A helix with exposed nonpolar side chains, flanked by more polar loops, poses two problems for a binder: it must cover the greasy surface closely, and it must replace the hydrogen bonds that polar groups lose when water is displaced. A DUF4214 domain-containing protein from the Telluria group presented such a site to a 69-residue minibinder.

Target sequence: MSSPIYEIEKLYIELLNRPAESAGLNFWVNEYNKSGGNLAGIAHAIEQSAEFQALYGGHEWTTGTGLMVQVYNNLFGHNPDMQALNTWAVKYIGALVDHTSIADLNIQMADAATGADLVYLNQRVVNALNQQGLNAAAHDAAPVEAHVATDVLLVGVHVEQDAVVF

Starting binder sequence: MTFRKILRKEYKKFPLGSFDDVIAMLEAALKEAEEEGLKPEDMSPDDRKLYDAIKNELKQLKRLRKARQ

Structure prediction before any mutation:
Amino acid sequence: MSSPIYEIEKLYIELLNRPAESAGLNFWVNEYNKSGGNLAGIAHAIEQSAEFQALYGGHEWTTGTGLMVQVYNNLFGHNPDMQALNTWAVKYIGALVDHTSIADLNIQMADAATGADLVYLNQRVVNALNQQGLNAAAHDAAPVEAHVATDVLLVGVHVEQDAVVF
Amino acid sequence: MTFRKILRKEYKKFPLGSFDDVIAMLEAALKEAEEEGLKPEDMSPDDRKLYDAIKNELKQLKRLRKARQ
Repeated sequence: MSSPIYEIEKLYIELLNRPAESAGLNFWVNEYNKSGGNLAGIAHAIEQSAEFQALYGGHEWTTGTGLMVQVYNNLFGHNPDMQALNTWAVKYIGALVDHTSIADLNIQMADAATGADLVYLNQRVVNALNQQGLNAAAHDAAPVEAHVATDVLLVGVHVEQDAVVF
Repeated sequence: MTFRKILRKEYKKFPLGSFDDVIAMLEAALKEAEEEGLKPEDMSPDDRKLYDAIKNELKQLKRLRKARQ
């Protein structure tokens, strides 16, 4: 059984090509627990974010094949070979037929990873978890300030630091 | 009849494994739409978006096939 932290970090890497911030991670862990493990709802919220849309939405010049190359490169740090490109061109057409979202295609591509690509993606998730541990350890020596989360923190997709001063 | 129904029918018929297979399937869908008299101007907005996306994808796949050769 994977932890909520692991699953949420994996979603951020799969959908936003970066680890989650601590505040966003805390928010989504609470939502995950309140929902009984609704990762699909978290993925949907991330898909609606301005950050996801900047990465993958509104690319009128991007064909489906070009979009799949972009997703592949973001996930695995290299362009697909011709066999992988053929596979994902087929999957893209299926997605158009079945109304599969771009976020679902990202997740499907990540879930299909094997060999070196799987190792690379797993290491990205592990590195994100280790960085969370290092950040948490740095905070243990100092008082924790309470502050109001931004809209990004409430949905867990952007961190813009706002301070409530009263 | 919508273009989405035509595309779904063609998609289910082909064992897809390469750009050539995908190109053939998309060309068959476009040809069937012409044979059925389904004109782009008569399509719903959602069906028209799909039709335009498929035409663009066909162009891209043909470019990739040519570059491979």

Every structure and effect described here was predicted, and none was measured. Each mutant was made from and compared with the baseline, the best design up to that point. Residues belong to the binder unless marked as the target's.

The first mutant combined R8L, S18A and L61P, and came out far behind in the prediction. R8 had rested against target V97 and hydrogen-bonded to its backbone, whereas S18 and L61 had only grazed the target. The mutant had no reliable placement. Leucine cannot make that hydrogen bond, and proline probably strained helix 3, but the effects could not be separated.

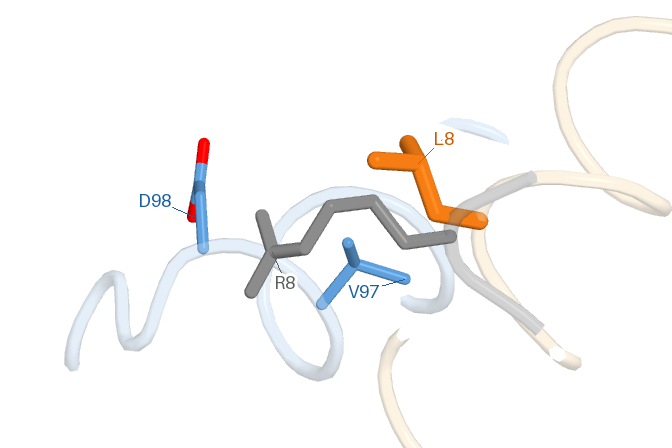
R8L beside target V97 and D98, with the old side chain gray, the new one orange and target residues blue. Dashes in these pictures mark polar contacts in a single prediction; the text goes by what most predictions agree on, which may be fewer bonds.

Together, S18N, F19I and V22I came out about level with the baseline. I19 gave up the ring's packing against target M82, L85, N86 and A89, but made a backbone hydrogen bond to target N86. The larger I22 settled against target A89 and V90, perhaps compensating, while position 18 stayed peripheral.

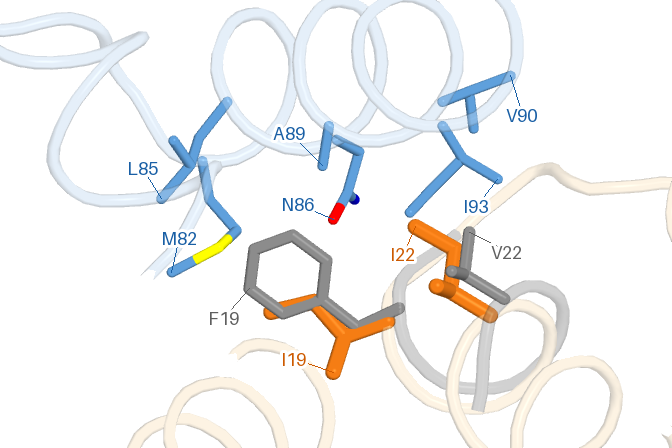
F19I and V22I with target M82, L85, N86, A89, V90 and I93.

E57G alone put the design far behind. The glutamate, in helix 3, had hydrogen-bonded to the backbone of target G64 and T65 and to that threonine's side chain, while lying against target Y92. With glycine, no dependable complex emerged, plausibly because it both removed these bonds and loosened the helix.

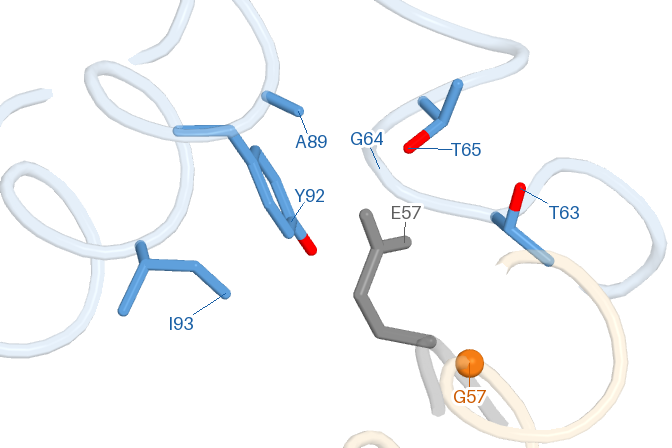
E57G laid onto the baseline's pose, near target G64, T65 and Y92.

R8K, in helix 1, left the prediction roughly level. Lysine kept the contact with target V97 but lost the hydrogen bond to its backbone, and F19 gained a backbone bond to target N86. The arginine's hydrogen bond therefore seemed dispensable.

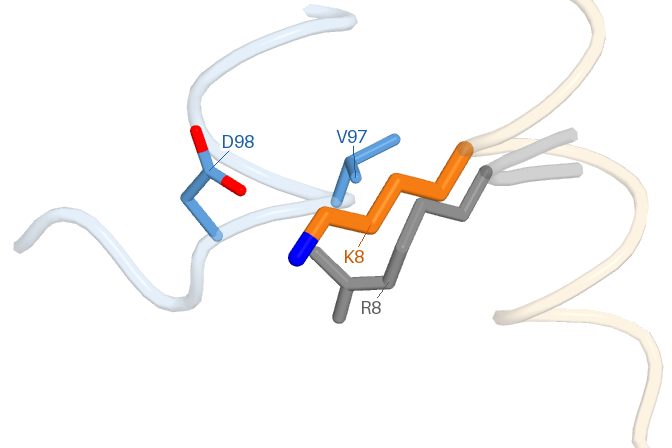
R8K beside target V97 and D98.

The mutant carrying R8M, Y11F and E57K fell far behind and could not be placed with confidence. Previously, R8 had bonded to target V97, and Y11 had covered target I93, G94 and V97. Lysine at 57 cannot accept hydrogen bonds as glutamate does, making it a likely culprit, though not an isolated one.

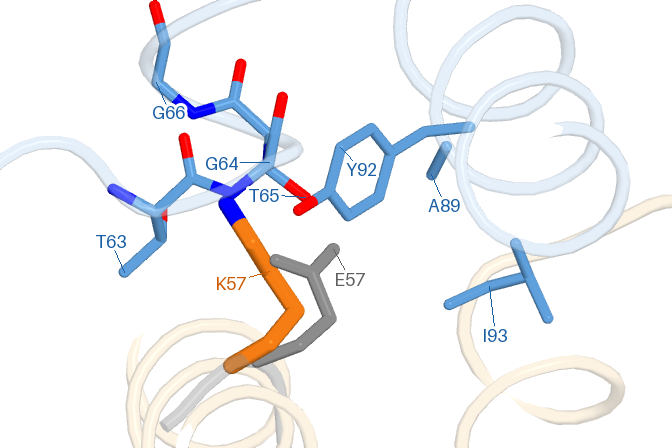
E57K laid onto the baseline's pose, near target G64, T65, G66 and Y92.

With F19L and M25Y, both in helix 2, the design came out behind. F19 had spread across the patch around target L85, and M25 had touched target I93. Shrinking one side chain or enlarging the other may have spoiled the fit, but the new arrangement was too uncertain to tell.

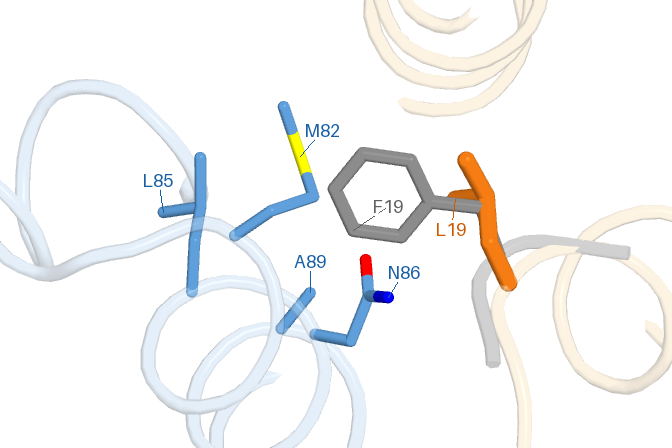
F19L with target M82, L85, N86 and A89.

L7F also finished behind in the prediction. This helix 1 leucine had leaned on target V97, and the mutant gave no trustworthy pose. Both side chains are nonpolar, so the ring's size or shape was the likelier difficulty.

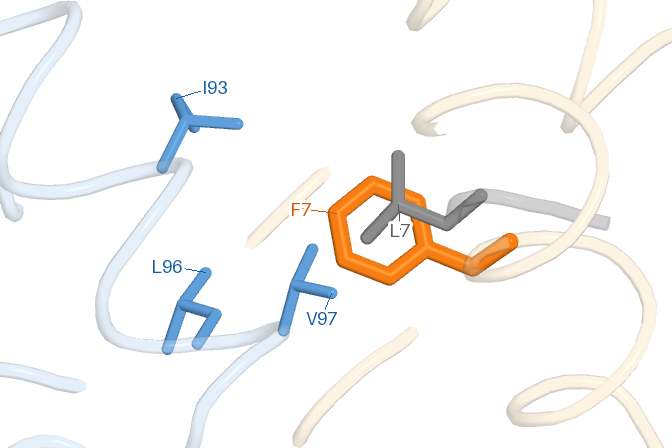
L7F near target I93, L96 and V97.

Next came L16A, F19V and E57D, which together landed behind the baseline. All three shortened side chains that had reached the target, including the loop residue L16 on target V90. Aspartate keeps glutamate's charge but is one carbon shorter. Lost reach was a reasonable explanation, although no reliable complex was available to check it.

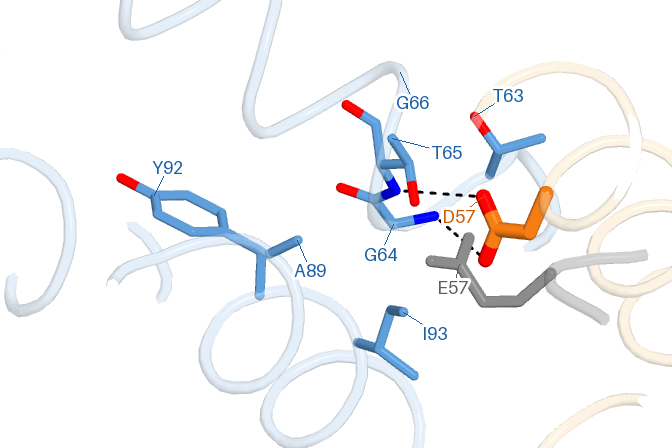
E57D near target G64, T65 and Y92.

Pairing L7Y with L16K left the design behind, again without a well-defined pose. The leucines had covered target V97 and V90, respectively. Valine offers no partner for a hydroxyl or a charge, and tyrosine may have shared phenylalanine's problem of bulk. The starting design remained the baseline.

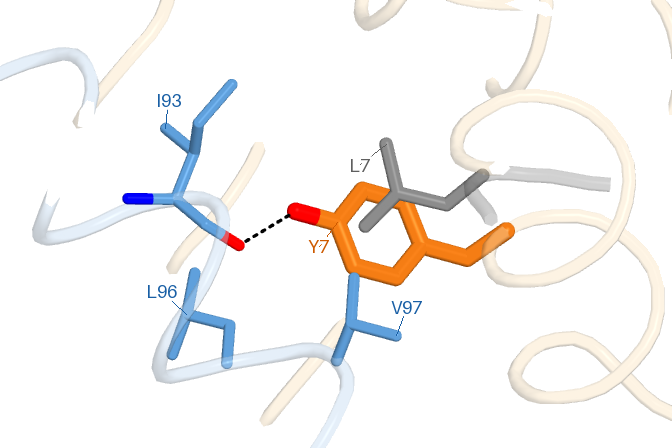
L7Y near target I93, L96 and V97.

Q60I, in helix 3, came out far ahead in the prediction and became the baseline. Like glutamine, isoleucine lay against target T63. Elsewhere, R4 gained a hydrogen bond to the backbone of target V97, F19 gained a backbone bond to target N86, and E57 lost its bond to target G64. A nonpolar side chain may have been cheaper to bury here, but these small shifts did not fully explain the margin.

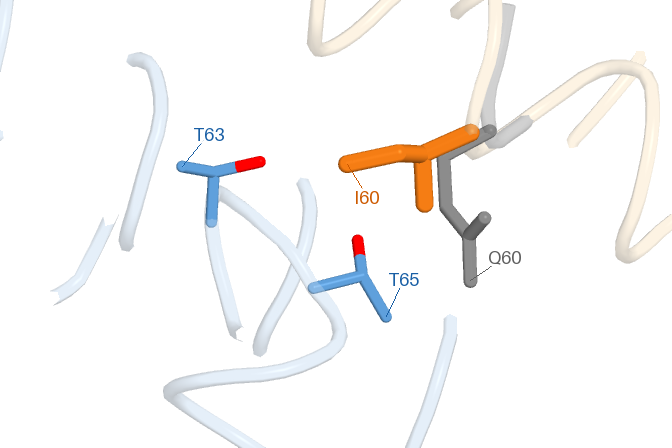
Q60I beside target T63 and T65.

On this new baseline, F19I by itself came out far behind. Phenylalanine had nestled against target M82, L85 and N86, with a backbone hydrogen bond to the last; isoleucine merely brushed target N86 and A89. R4 also lost its bond to target V97. Unlike the earlier F19I mutant, this one had no accompanying mutation that might replace the lost packing.

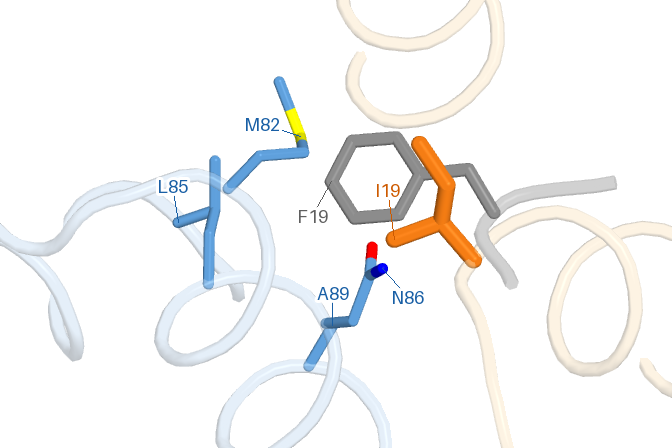
F19I with target M82, L85, N86 and A89.

The prediction placed the double mutant R8W and D46Q far behind. In the baseline, R8 had held target V97 and formed a salt bridge with target D98, while D46, in helix 3, had hydrogen-bonded to target H99. The mutant lacked a credible pose, and either the bulky indole or the removed charges could have been responsible.

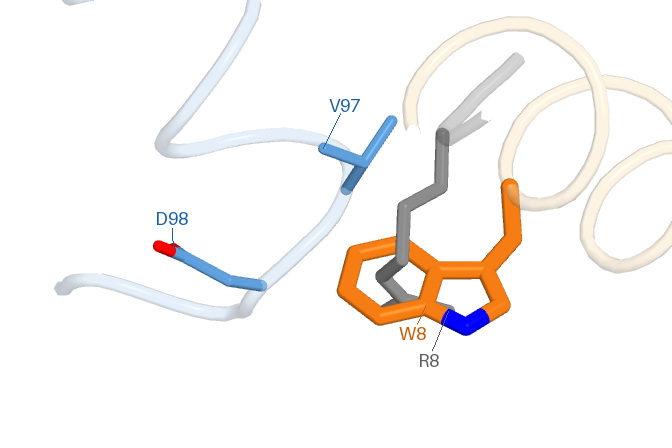
R8W beside target V97 and D98.

When F19I was combined with R68Y, the mutant came out ahead, and both mutations were carried forward. R68, at the end of helix 3, had touched only target M82. Tyrosine stretched across target P80, D81, M82 and L85 and hydrogen-bonded to the proline's backbone, while I19 retained contact with target L85 and the backbone bond to target N86. Since F19I alone had fallen far behind the same baseline, the credit pointed to R68Y, whose ring probably covered surface that isoleucine left open.

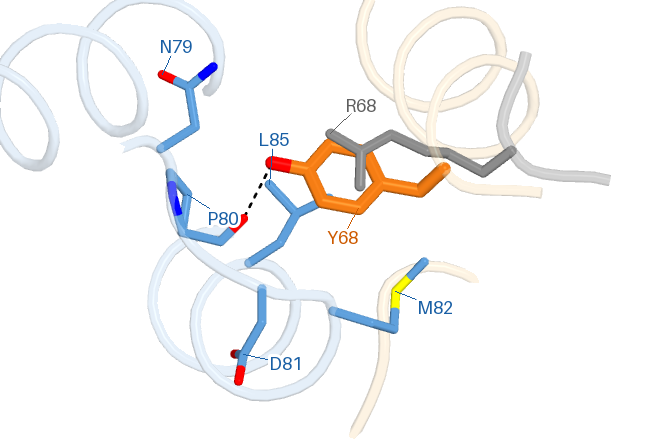
R68Y with target N79, P80, D81, M82 and L85.

E57L dropped far behind in the prediction. Leucine met target I93 in place of target G64, T65 and Y92, and the hydrogen bonds to the threonine vanished. L61 and L64 also came away from target T65, and V22 from target V90, suggesting that glutamate had helped position the surrounding interface.

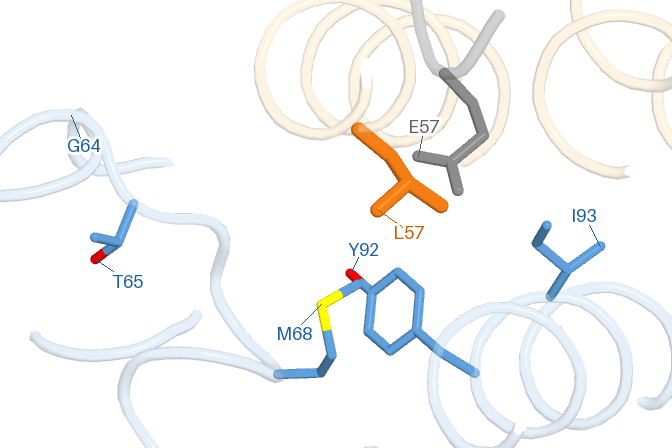
E57L with target G64, T65, M68, Y92 and I93.

The combination of R4K, R8K and K49A came out ahead, and all three entered the baseline. K4 gave up arginine's hydrogen bonds to target L96, V97 and H99, and K8 kept only its packing against target V97. In helix 3, A49 no longer reached target W61, which K59 and I60 now met instead. That rearrangement may have outweighed the lost bonds, but no single mutation could be credited.

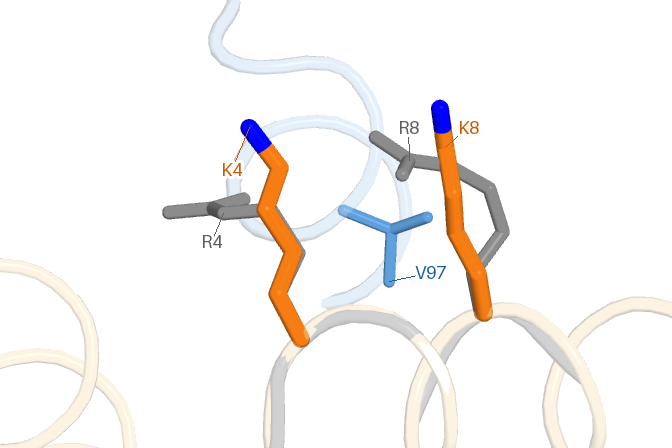
R4K and R8K near target V97, with the old binder laid onto the new pose.

G17Y came out about level and was not kept. Like glycine, tyrosine at this loop position only skimmed target N86 and V90, so the ring apparently buried little. E57 lost its packing against target T65, with no evident net cost.

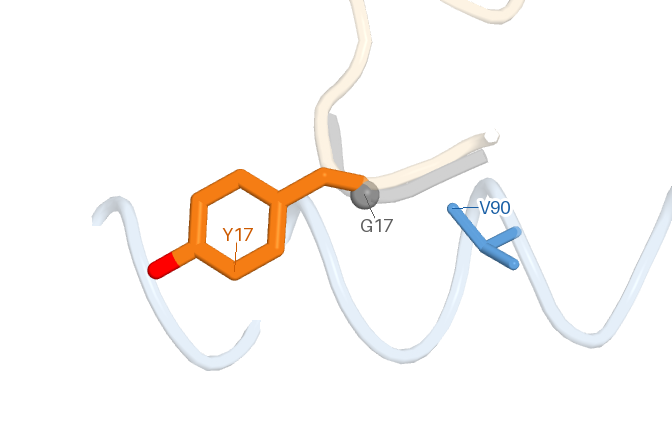
G17Y near target V90.

The best design overall thus carried R4K, R8K, F19I, K49A, Q60I and R68Y. It came out far ahead of the start in the prediction, with a confidently modelled interface.

Final binder sequence: MTFKKILKKEYKKFPLGSIDDVIAMLEAALKEAEEEGLKPEDMSPDDRALYDAIKNELKILKRLRKAYQ

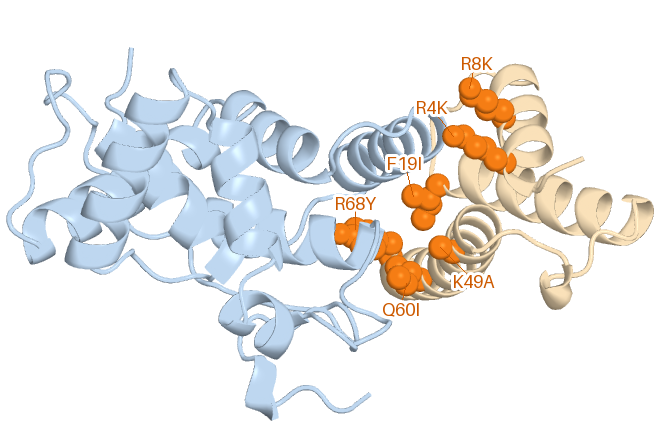
The whole final complex, with the target pale blue, the binder pale orange and side chains that differ from the start as orange spheres.

The predictions favored close nonpolar coverage of target V90, I93, L96 and V97, supplied by L7, Y11, L16, V22, M25, L26, L50 and I54. Along helix 3, they favored glutamate at 57 to hydrogen-bond with target T65, isoleucine at 60 beside the loop bearing target W61 and T63, and tyrosine at 68 over target P80, M82 and L85. Position 19 suited phenylalanine, or isoleucine when packing was added nearby, and lysine sufficed at 4 and 8. For predicted binding, the changes to avoid were replacing E57, putting an aromatic ring at 7, shrinking 19 without compensation and, less certainly, introducing proline into helix 3 or a nonpolar side chain at 8.